Mutations in a minibinder against actin-related protein 2/3 complex subunit 5

The target is actin-related protein 2/3 complex subunit 5 from Bdelloidea.

Target sequence: MSNQMDDRDDDLSTNVVEPDENEWKRLIDDMKYVNALEYVLQNAPVRAKDPEKKKKAATMALSTMMKIKLNDIASAVNSIPIPLRDTLMKYVYKGFESPKDYSSSALLTWHEKVLAVTGLGSIVRVLTDRRTV

Starting binder sequence: PSPFEMAVEALTKYKAQARRAGNERMISQVEDLQIELLRRYASLTDEEGDRLAYSILDRLERVVAENN

The predicted pose of the binder on its target:
């Protein structure tokens, strides 16, 4: 019986992460849309079982994506860290489910620009990953 | 490649061809197929998804024929 759990290794133990709406809104109000998007992606509640947390975060991500001008989408994708690009693609697919809320033309541009940097592997990973947004 | 990957690649190819030709009608037709594929595919079983992807490829063939 040699291993005491270090009380630090679980002090920040949250398997359920979600973006703080006030932090996101601060970035939106400052018109830092790419920073706001990255913030939501970093804190995406992929392990939450509460569908309302997932829906709230999806609204933050997708509404931010709609604020980024079409000509800026390629640059935005390139600014997003590589580990978050699959999460970004998950939100693109999520957005297609709600065409009344999110422009399908804008989502096609997002999909095209993400695919250009990730290749088809991102699509396979996104569609088979159980950690959903 | 899977039927889905084949559909994504074919749609991408012909959209690029339509853009180079300035063929706005064909661009719109291809985009409608892309939106349908991407909207529906994620919620389908593998079998349903394959059927959708093949249907999209058949419809793309007709779009290409109509614009020749």
């Amino acid at each position: 019986m040699s291993n005491q759990m270090d009380d630090r290794d679980d002090d920040l133990s949250t398997n359920v992460v979600e973006p703080d709406e006030n932090e996101w809104k601060r970035l939106i109000d400052d018109m830092k849309y790419v920073n706001a998007l990255e913030y939501v992606l970093q804190n995406a509640p992929v392990r939450a079982k509460d569908p309302e947390k997932k829906k709230k975060a999806a609204t933050m991500a997708l509404s931010t994506m709609m604020k980024i001008k079409l000509n800026d989408i390629a640059s935005a994708v390139n600014s997003i860290p590589i580990p978050l690009r699959d999460t970004l693609m998950k939100y693109v697919y999520k957005g297609f489910e709600s065409p009344k809320d999110y422009s399908s033309s804008a989502l096609l541009t997002w999909h095209e620009k993400v695919l250009a940097v990730t290749g088809l592997g991102s699509i396979v990973r996104v569609l088979t990953d159980r950690r959903t947004v | 490649p899977s039927p889905f990957e084949m559909a994504v690649e074919a749609l991408t190819k012909y959209k690029a061809q339509a853009r180079r030709a300035g063929n706005e009608r064909m661009i719109s037709q291809v985009e409608d197929l892309q939106i349908e594929l991407l909207r529906r595919y994620a919620s389908l079983t593998d079998e349903e998804g394959d059927r959708l992807a093949y249907s999209i490829l058949d419809r793309l063939e007709r779009v290409v024929a109509e614009n020749n």

All structures and outcomes here are computed from models of the binding interface, not measured.

Q: What does Glu31Leu, in the binder's second helix, do to the starting sequence?

A: It is predicted to destabilize the complex severely. Glu31 rests against the target's Leu108, whereas the leucine candidate cannot be placed on the target with confidence. Pairing leucine with leucine looks reasonable chemically, and the contacts do not explain the loss. The starting binder remains the parent sequence, on which the next candidate is built.

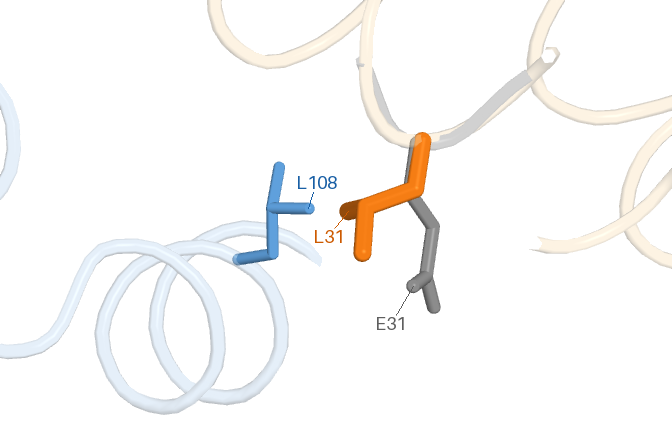
Glu31Leu is overlaid on the parent's pose, with the old side chain in gray, the new one in orange and the target's Leu108 in blue. These views use one predicted model apiece and draw its polar contacts as dashes; the description keeps to bonds found in a majority of the models.

Q: How does Gln34Ile, one turn along the same helix, fare?

A: This candidate is far inferior by the score and is dropped. Gln34 also lies against the target's Leu108, and with isoleucine no reliable bound arrangement emerges. Isoleucine branches next to the backbone, so it may fit poorly where the flexible, polar glutamine sits.

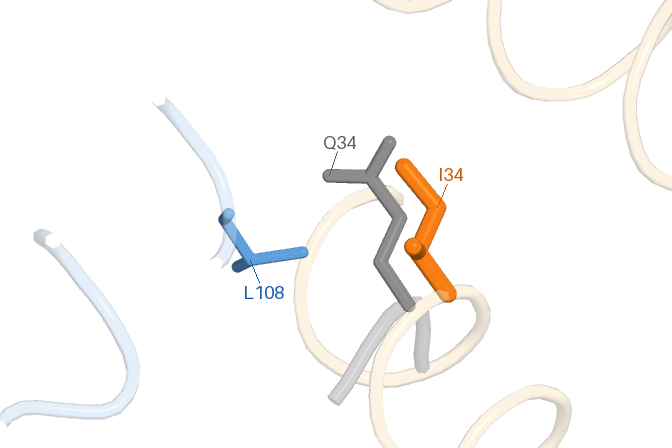
Gln34Ile is shown beside the target's Leu108.

Q: What about Glu31Val?

A: Predicted binding is greatly reduced, and the parent sequence stays. Glutamate meets the target's Leu108, but with valine the binder's placement is uncertain. Since leucine and valine both do badly, this position may need the reach or polarity of glutamate.

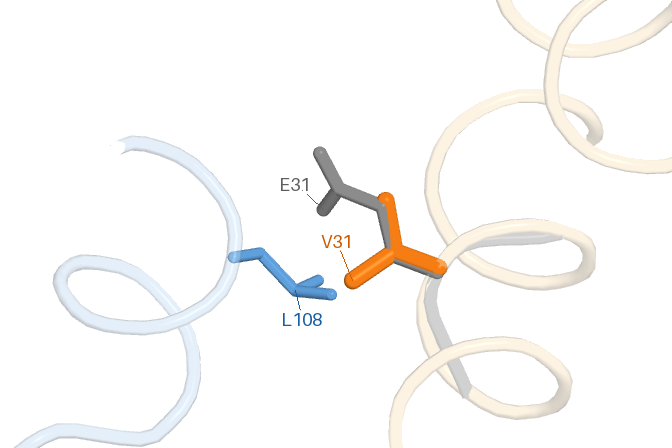
Glu31Val is superimposed on the parent's pose, next to the target's Leu108.

Q: What is the effect of Val8Ser, in the binder's first helix?

A: The mutation is predicted to destabilize the complex and is not kept. Val8 makes a hydrophobic contact with the target's Ile123, while serine has no lasting contact with the target. A small hydroxyl side chain is probably too short and too polar to cover this greasy patch.

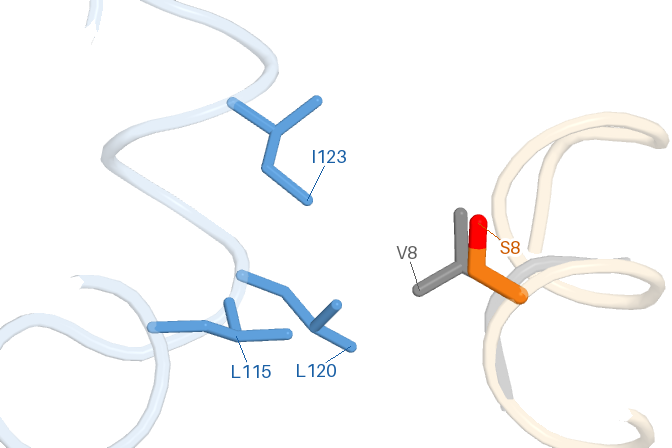
Val8Ser appears with the target's Leu115, Leu120 and Ile123.

Q: How does Leu38Phe, in the second helix, compare with the parent sequence?

A: Predicted binding is greatly improved. Leu38 sits among the target's Tyr93, Phe96 and His111. Phenylalanine keeps those neighbours and also reaches the target's Leu108, which suggests that its broad ring fills this largely aromatic site more completely. The binder's Arg39 loses its contact with the target's Pro99, apparently an affordable cost. This candidate becomes the parent sequence.

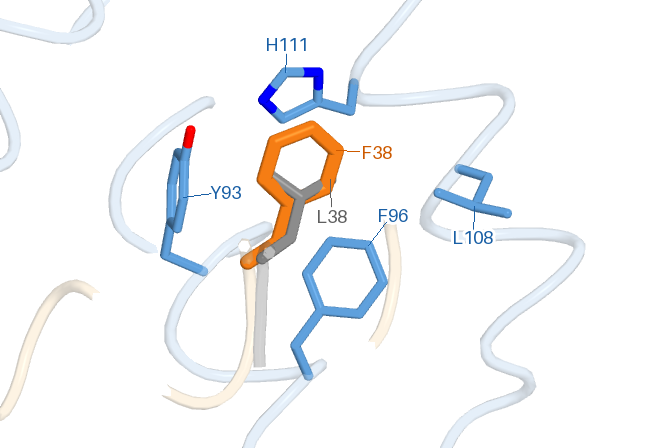
Leu38Phe is shown among the target's Tyr93, Phe96, Leu108 and His111.

Q: What happens with Ala42Met, a turn further along that helix?

A: The candidate is superior by the score. Ala42 only grazes the target's Leu127, whereas methionine settles against both Leu127 and Tyr93 of the target. Its long, flexible, nonpolar side chain seems to span a gap that alanine leaves open, extending the packing around the binder's Phe38. The parent sequence now carries Leu38Phe and Ala42Met.

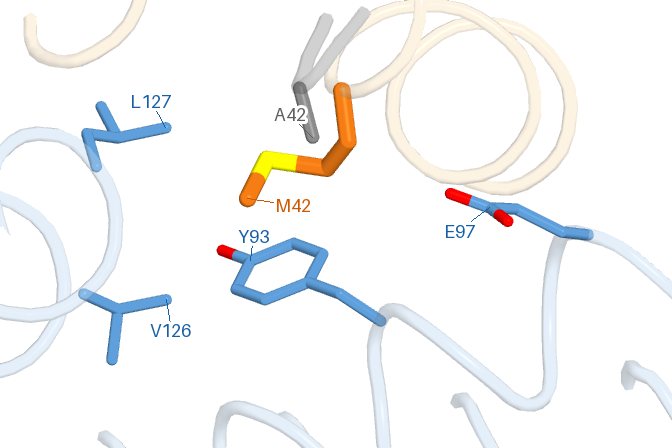
Ala42Met is drawn with the target's Tyr93, Glu97, Val126 and Leu127.

Q: What does Gln17Lys, in the first helix, do?

A: It leaves predicted binding essentially unchanged. Neither glutamine nor lysine keeps up a contact with the target from here, so the added positive charge has no evident partner. The parent sequence retains Gln17.

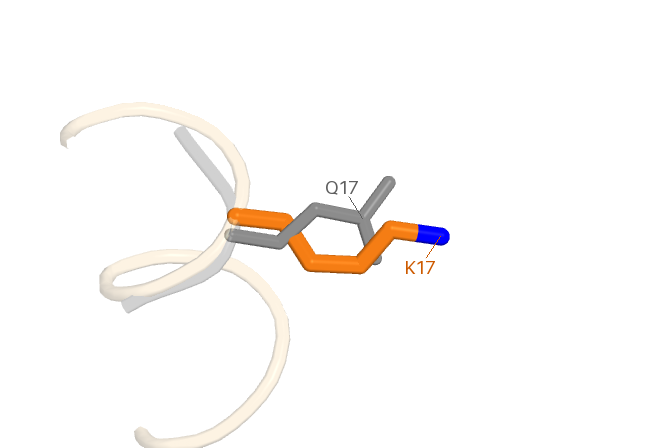
Gln17Lys is shown with no target residue near enough to draw.

Q: How does the complex respond to Phe38Gln, in the second helix?

A: Predicted binding is sharply reduced, and the candidate is set aside. Phe38 nestles among the target's Tyr93, Phe96, Leu108 and His111, but with glutamine the model finds no convincing way to seat the binder. A likely reason is that a polar amide is costly to bury among these side chains and offers far less nonpolar surface than a ring.

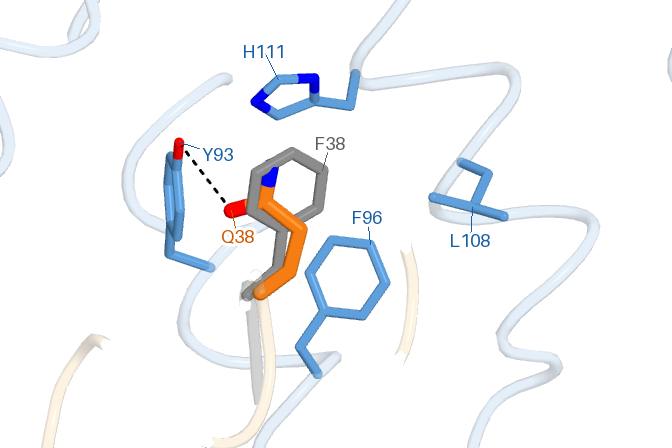
Phe38Gln appears with the target's Tyr93, Phe96, Leu108 and His111.

Q: Where does Ile35His, also in the second helix, rank?

A: It is far inferior by the score, so Ile35 stays. Isoleucine lies against the target's Ser104 and Leu108. Histidine still meets Ser104, forms a hydrogen bond with it and touches the target's Phe96, but it gives up Leu108. The new hydrogen bond apparently cannot repay the lost hydrophobic packing, perhaps because both polar groups could bond to water just as well.

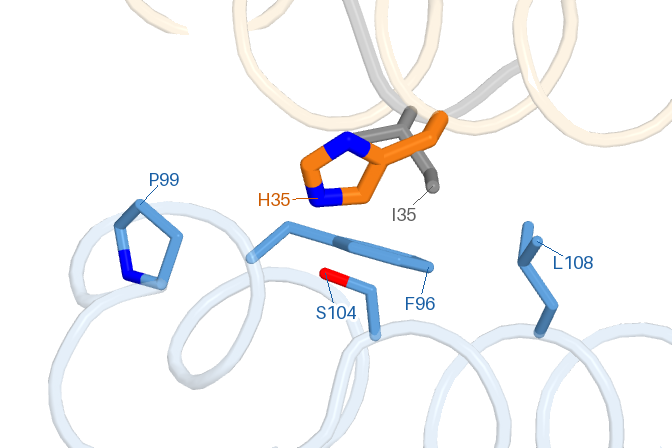
Ile35His is shown near the target's Phe96, Pro99, Ser104 and Leu108.

Q: What follows from Lys15Glu, in the first helix?

A: This mutation is predicted to destabilize the complex strongly and is discarded. Lys15 forms a salt bridge with the target's Glu112, while glutamate finds no steady partner. The bridge from the binder's Arg19 to that same Glu112 disappears too. Placing like charges close together probably causes repulsion that unsettles the neighbouring pair as well.

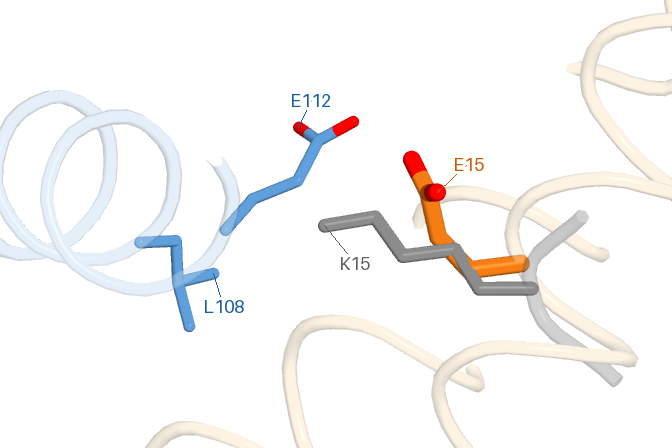
Lys15Glu is drawn with the target's Leu108 and Glu112.

Q: How does Val30Ile, in the second helix, turn out?

A: The candidate is about level with the parent sequence by the score. Although position 30 is next in sequence to the binder's Glu31, neither valine nor isoleucine there engages the target consistently. Adjacent residues in a helix point in different directions, which may be why the extra carbon counts for so little. Val30 is retained.

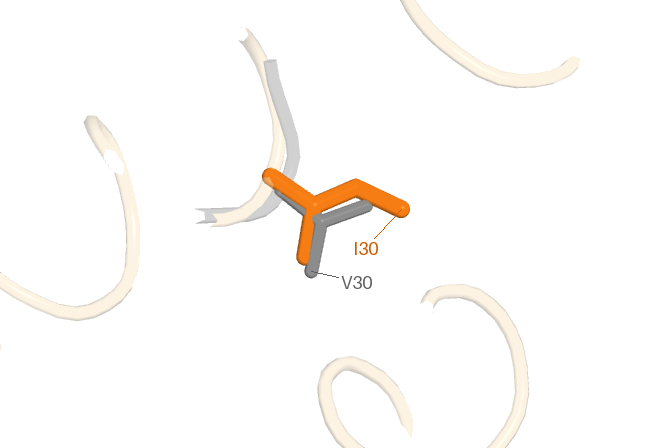
Val30Ile appears without target residues, as none lies close enough to draw.

Q: What is the result of Phe38Val?

A: Predicted binding is much reduced, and the parent sequence keeps Phe38. Valine still touches the target's Tyr93 and Phe96 but no longer reaches Leu108 or His111. The effect spreads to the first helix, where the binder's Phe4 parts from the target's Tyr93 and the binder's Glu5 from the target's Val124. Being hydrophobic seems insufficient at position 38: a side chain this small may underfill the site and shift how the binder sits.

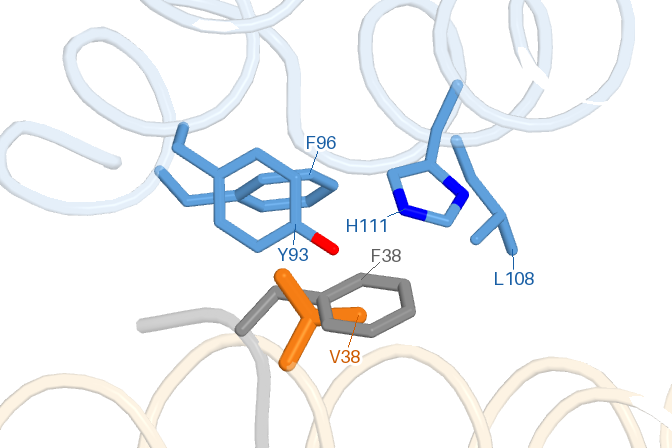
Phe38Val is shown among the target's Tyr93, Phe96, Leu108 and His111.

Q: And Phe4Val, near the start of the first helix?

A: Predicted binding is roughly unchanged. Phe4 lies across the target's Tyr93, Ile123 and Leu127, while valine holds on to Ile123 alone. The contacts do not explain why this costs so little, though the binder's Met42 also covers Tyr93 and Leu127 and might make the ring partly redundant. The mutation is not carried forward.

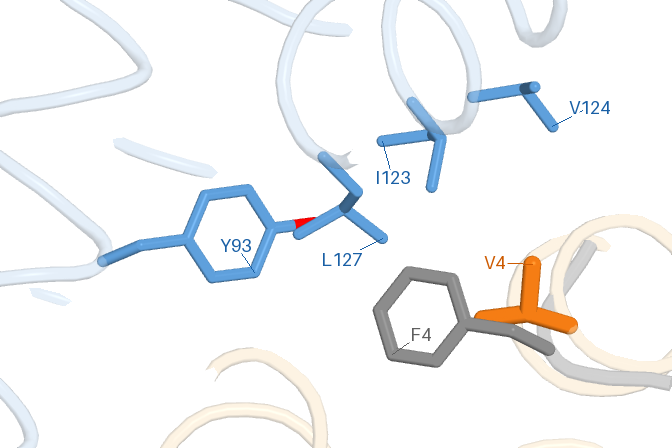
Phe4Val is drawn with the target's Tyr93, Ile123, Val124 and Leu127.

Q: What does Glu5Asp, at the next position, change?

A: It is predicted to destabilize the complex, so Glu5 remains. In the parent sequence, Glu5 leans on the target's Val124, which aspartate only brushes. The charge is the same but the side chain is a carbon shorter, which points to reach as the cause. The nonpolar stem of a charged residue can provide useful packing.

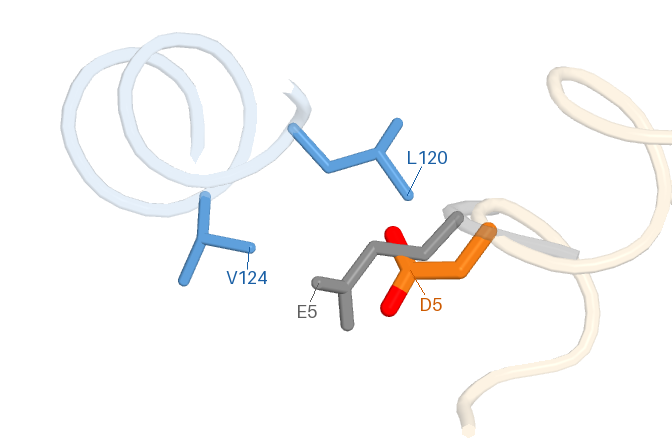
Glu5Asp appears beside the target's Leu120 and Val124.

Q: How does Phe38Leu fare, restoring the starting residue with Met42 now present?

A: The candidate is inferior by the score and is not adopted. Leucine maintains contact with the target's Tyr93, Phe96 and His111 but loses Leu108. The penalty is milder than with valine or glutamine, consistent with a site that rewards both size and nonpolar character. The binder's Met42 does not remove the preference for phenylalanine.

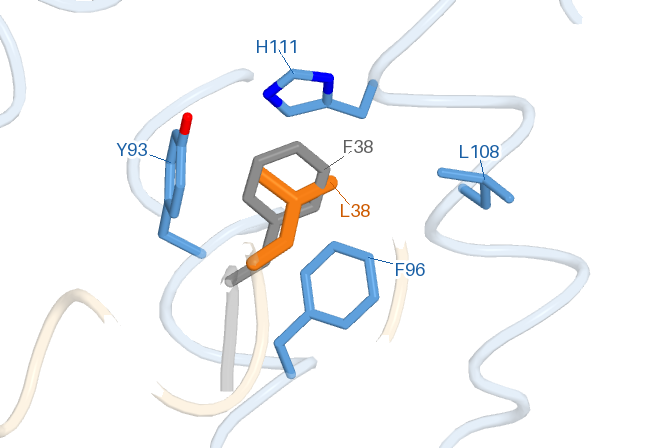
Phe38Leu is shown with the target's Tyr93, Phe96, Leu108 and His111.

Q: What happens with Gln17Arg, in the first helix?

A: Predicted binding stays about the same, and the parent sequence is kept. Arginine, like the glutamine it replaces, makes no sustained contact with the target. Together with the lysine candidate, this suggests that a positive charge here has little bearing on the interface.

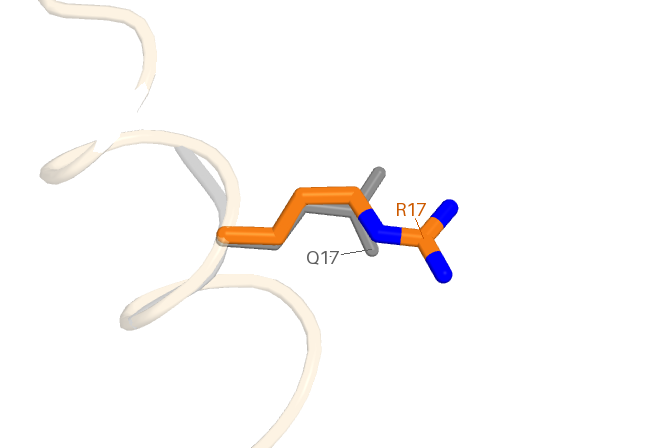
Gln17Arg is shown with no target residue within drawing range.

Q: What is the effect of Tyr14Asp, in the same helix?

A: It is predicted neither to stabilize nor to destabilize the complex appreciably. Exchanging a large aromatic side chain for a small acid is chemically drastic, but neither has a persistent contact with the target. The contrast with Lys15Glu next door suggests that the cost of a negative charge depends on what it faces and what it replaces. Tyr14 stays.

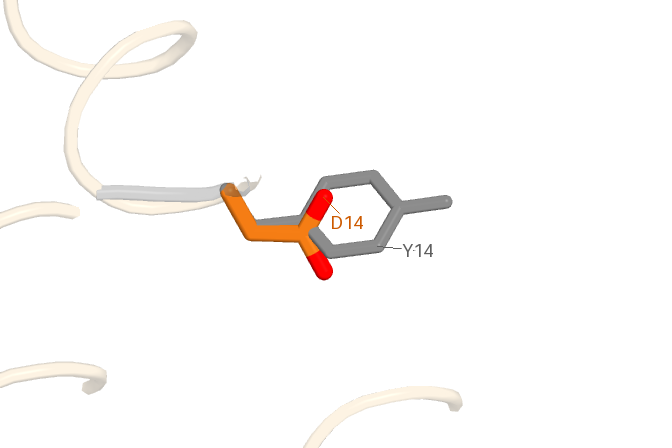
Tyr14Asp appears with no target residue close enough to be included.

Q: Which candidate is best overall?

A: The binder carrying Leu38Phe and Ala42Met is best. It is far superior to the starting sequence by the score, and its interface is predicted with confidence.

Final binder sequence: PSPFEMAVEALTKYKAQARRAGNERMISQVEDLQIELFRRYMSLTDEEGDRLAYSILDRLERVVAENN

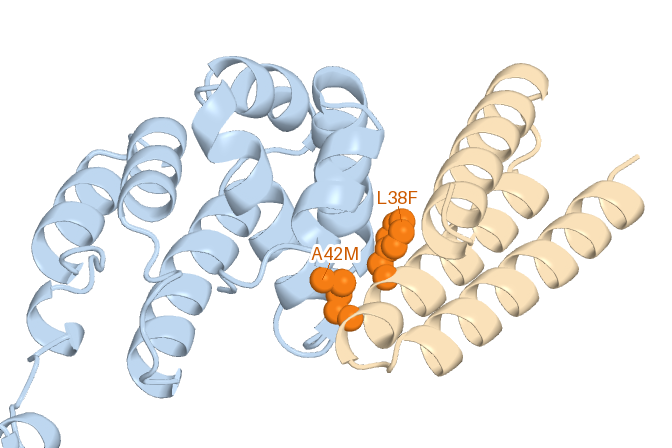
The whole final complex is shown with the target in pale blue, the binder in pale orange and the side chains from Leu38Phe and Ala42Met as orange spheres.

Q: What does this target want from a binder?

A: The predictions favor two helices that cover a mostly helical, hydrophobic face of the target. Binder position 38 does best with phenylalanine, set among the target's Tyr93, Phe96, Leu108 and His111. Position 42 benefits from a long nonpolar side chain, methionine, that reaches the target's Tyr93 and Leu127. The binder's Ile35 and Val8 supply hydrophobic packing, and its Glu5 has the length to meet the target's Val124.

They also favor a positive charge at binder position 15, which joins Arg19 in pairing with the target's Glu112, and they favor keeping the binder's Glu31 and Gln34 beside the target's Leu108. The binder's Glu9, Arg19, Arg39 and Tyr41 contact the target, but no candidate tests their preferences.

The changes to avoid, by these predictions, are smaller or polar residues at binder position 38, histidine at 35, serine at 8, a shorter acid at 5, charge reversal at 15, and branched hydrophobic residues at 31 or 34. The mutations tried at 14, 17 and 30 make little difference to predicted binding, and position 4 tolerates valine despite lying in the interface.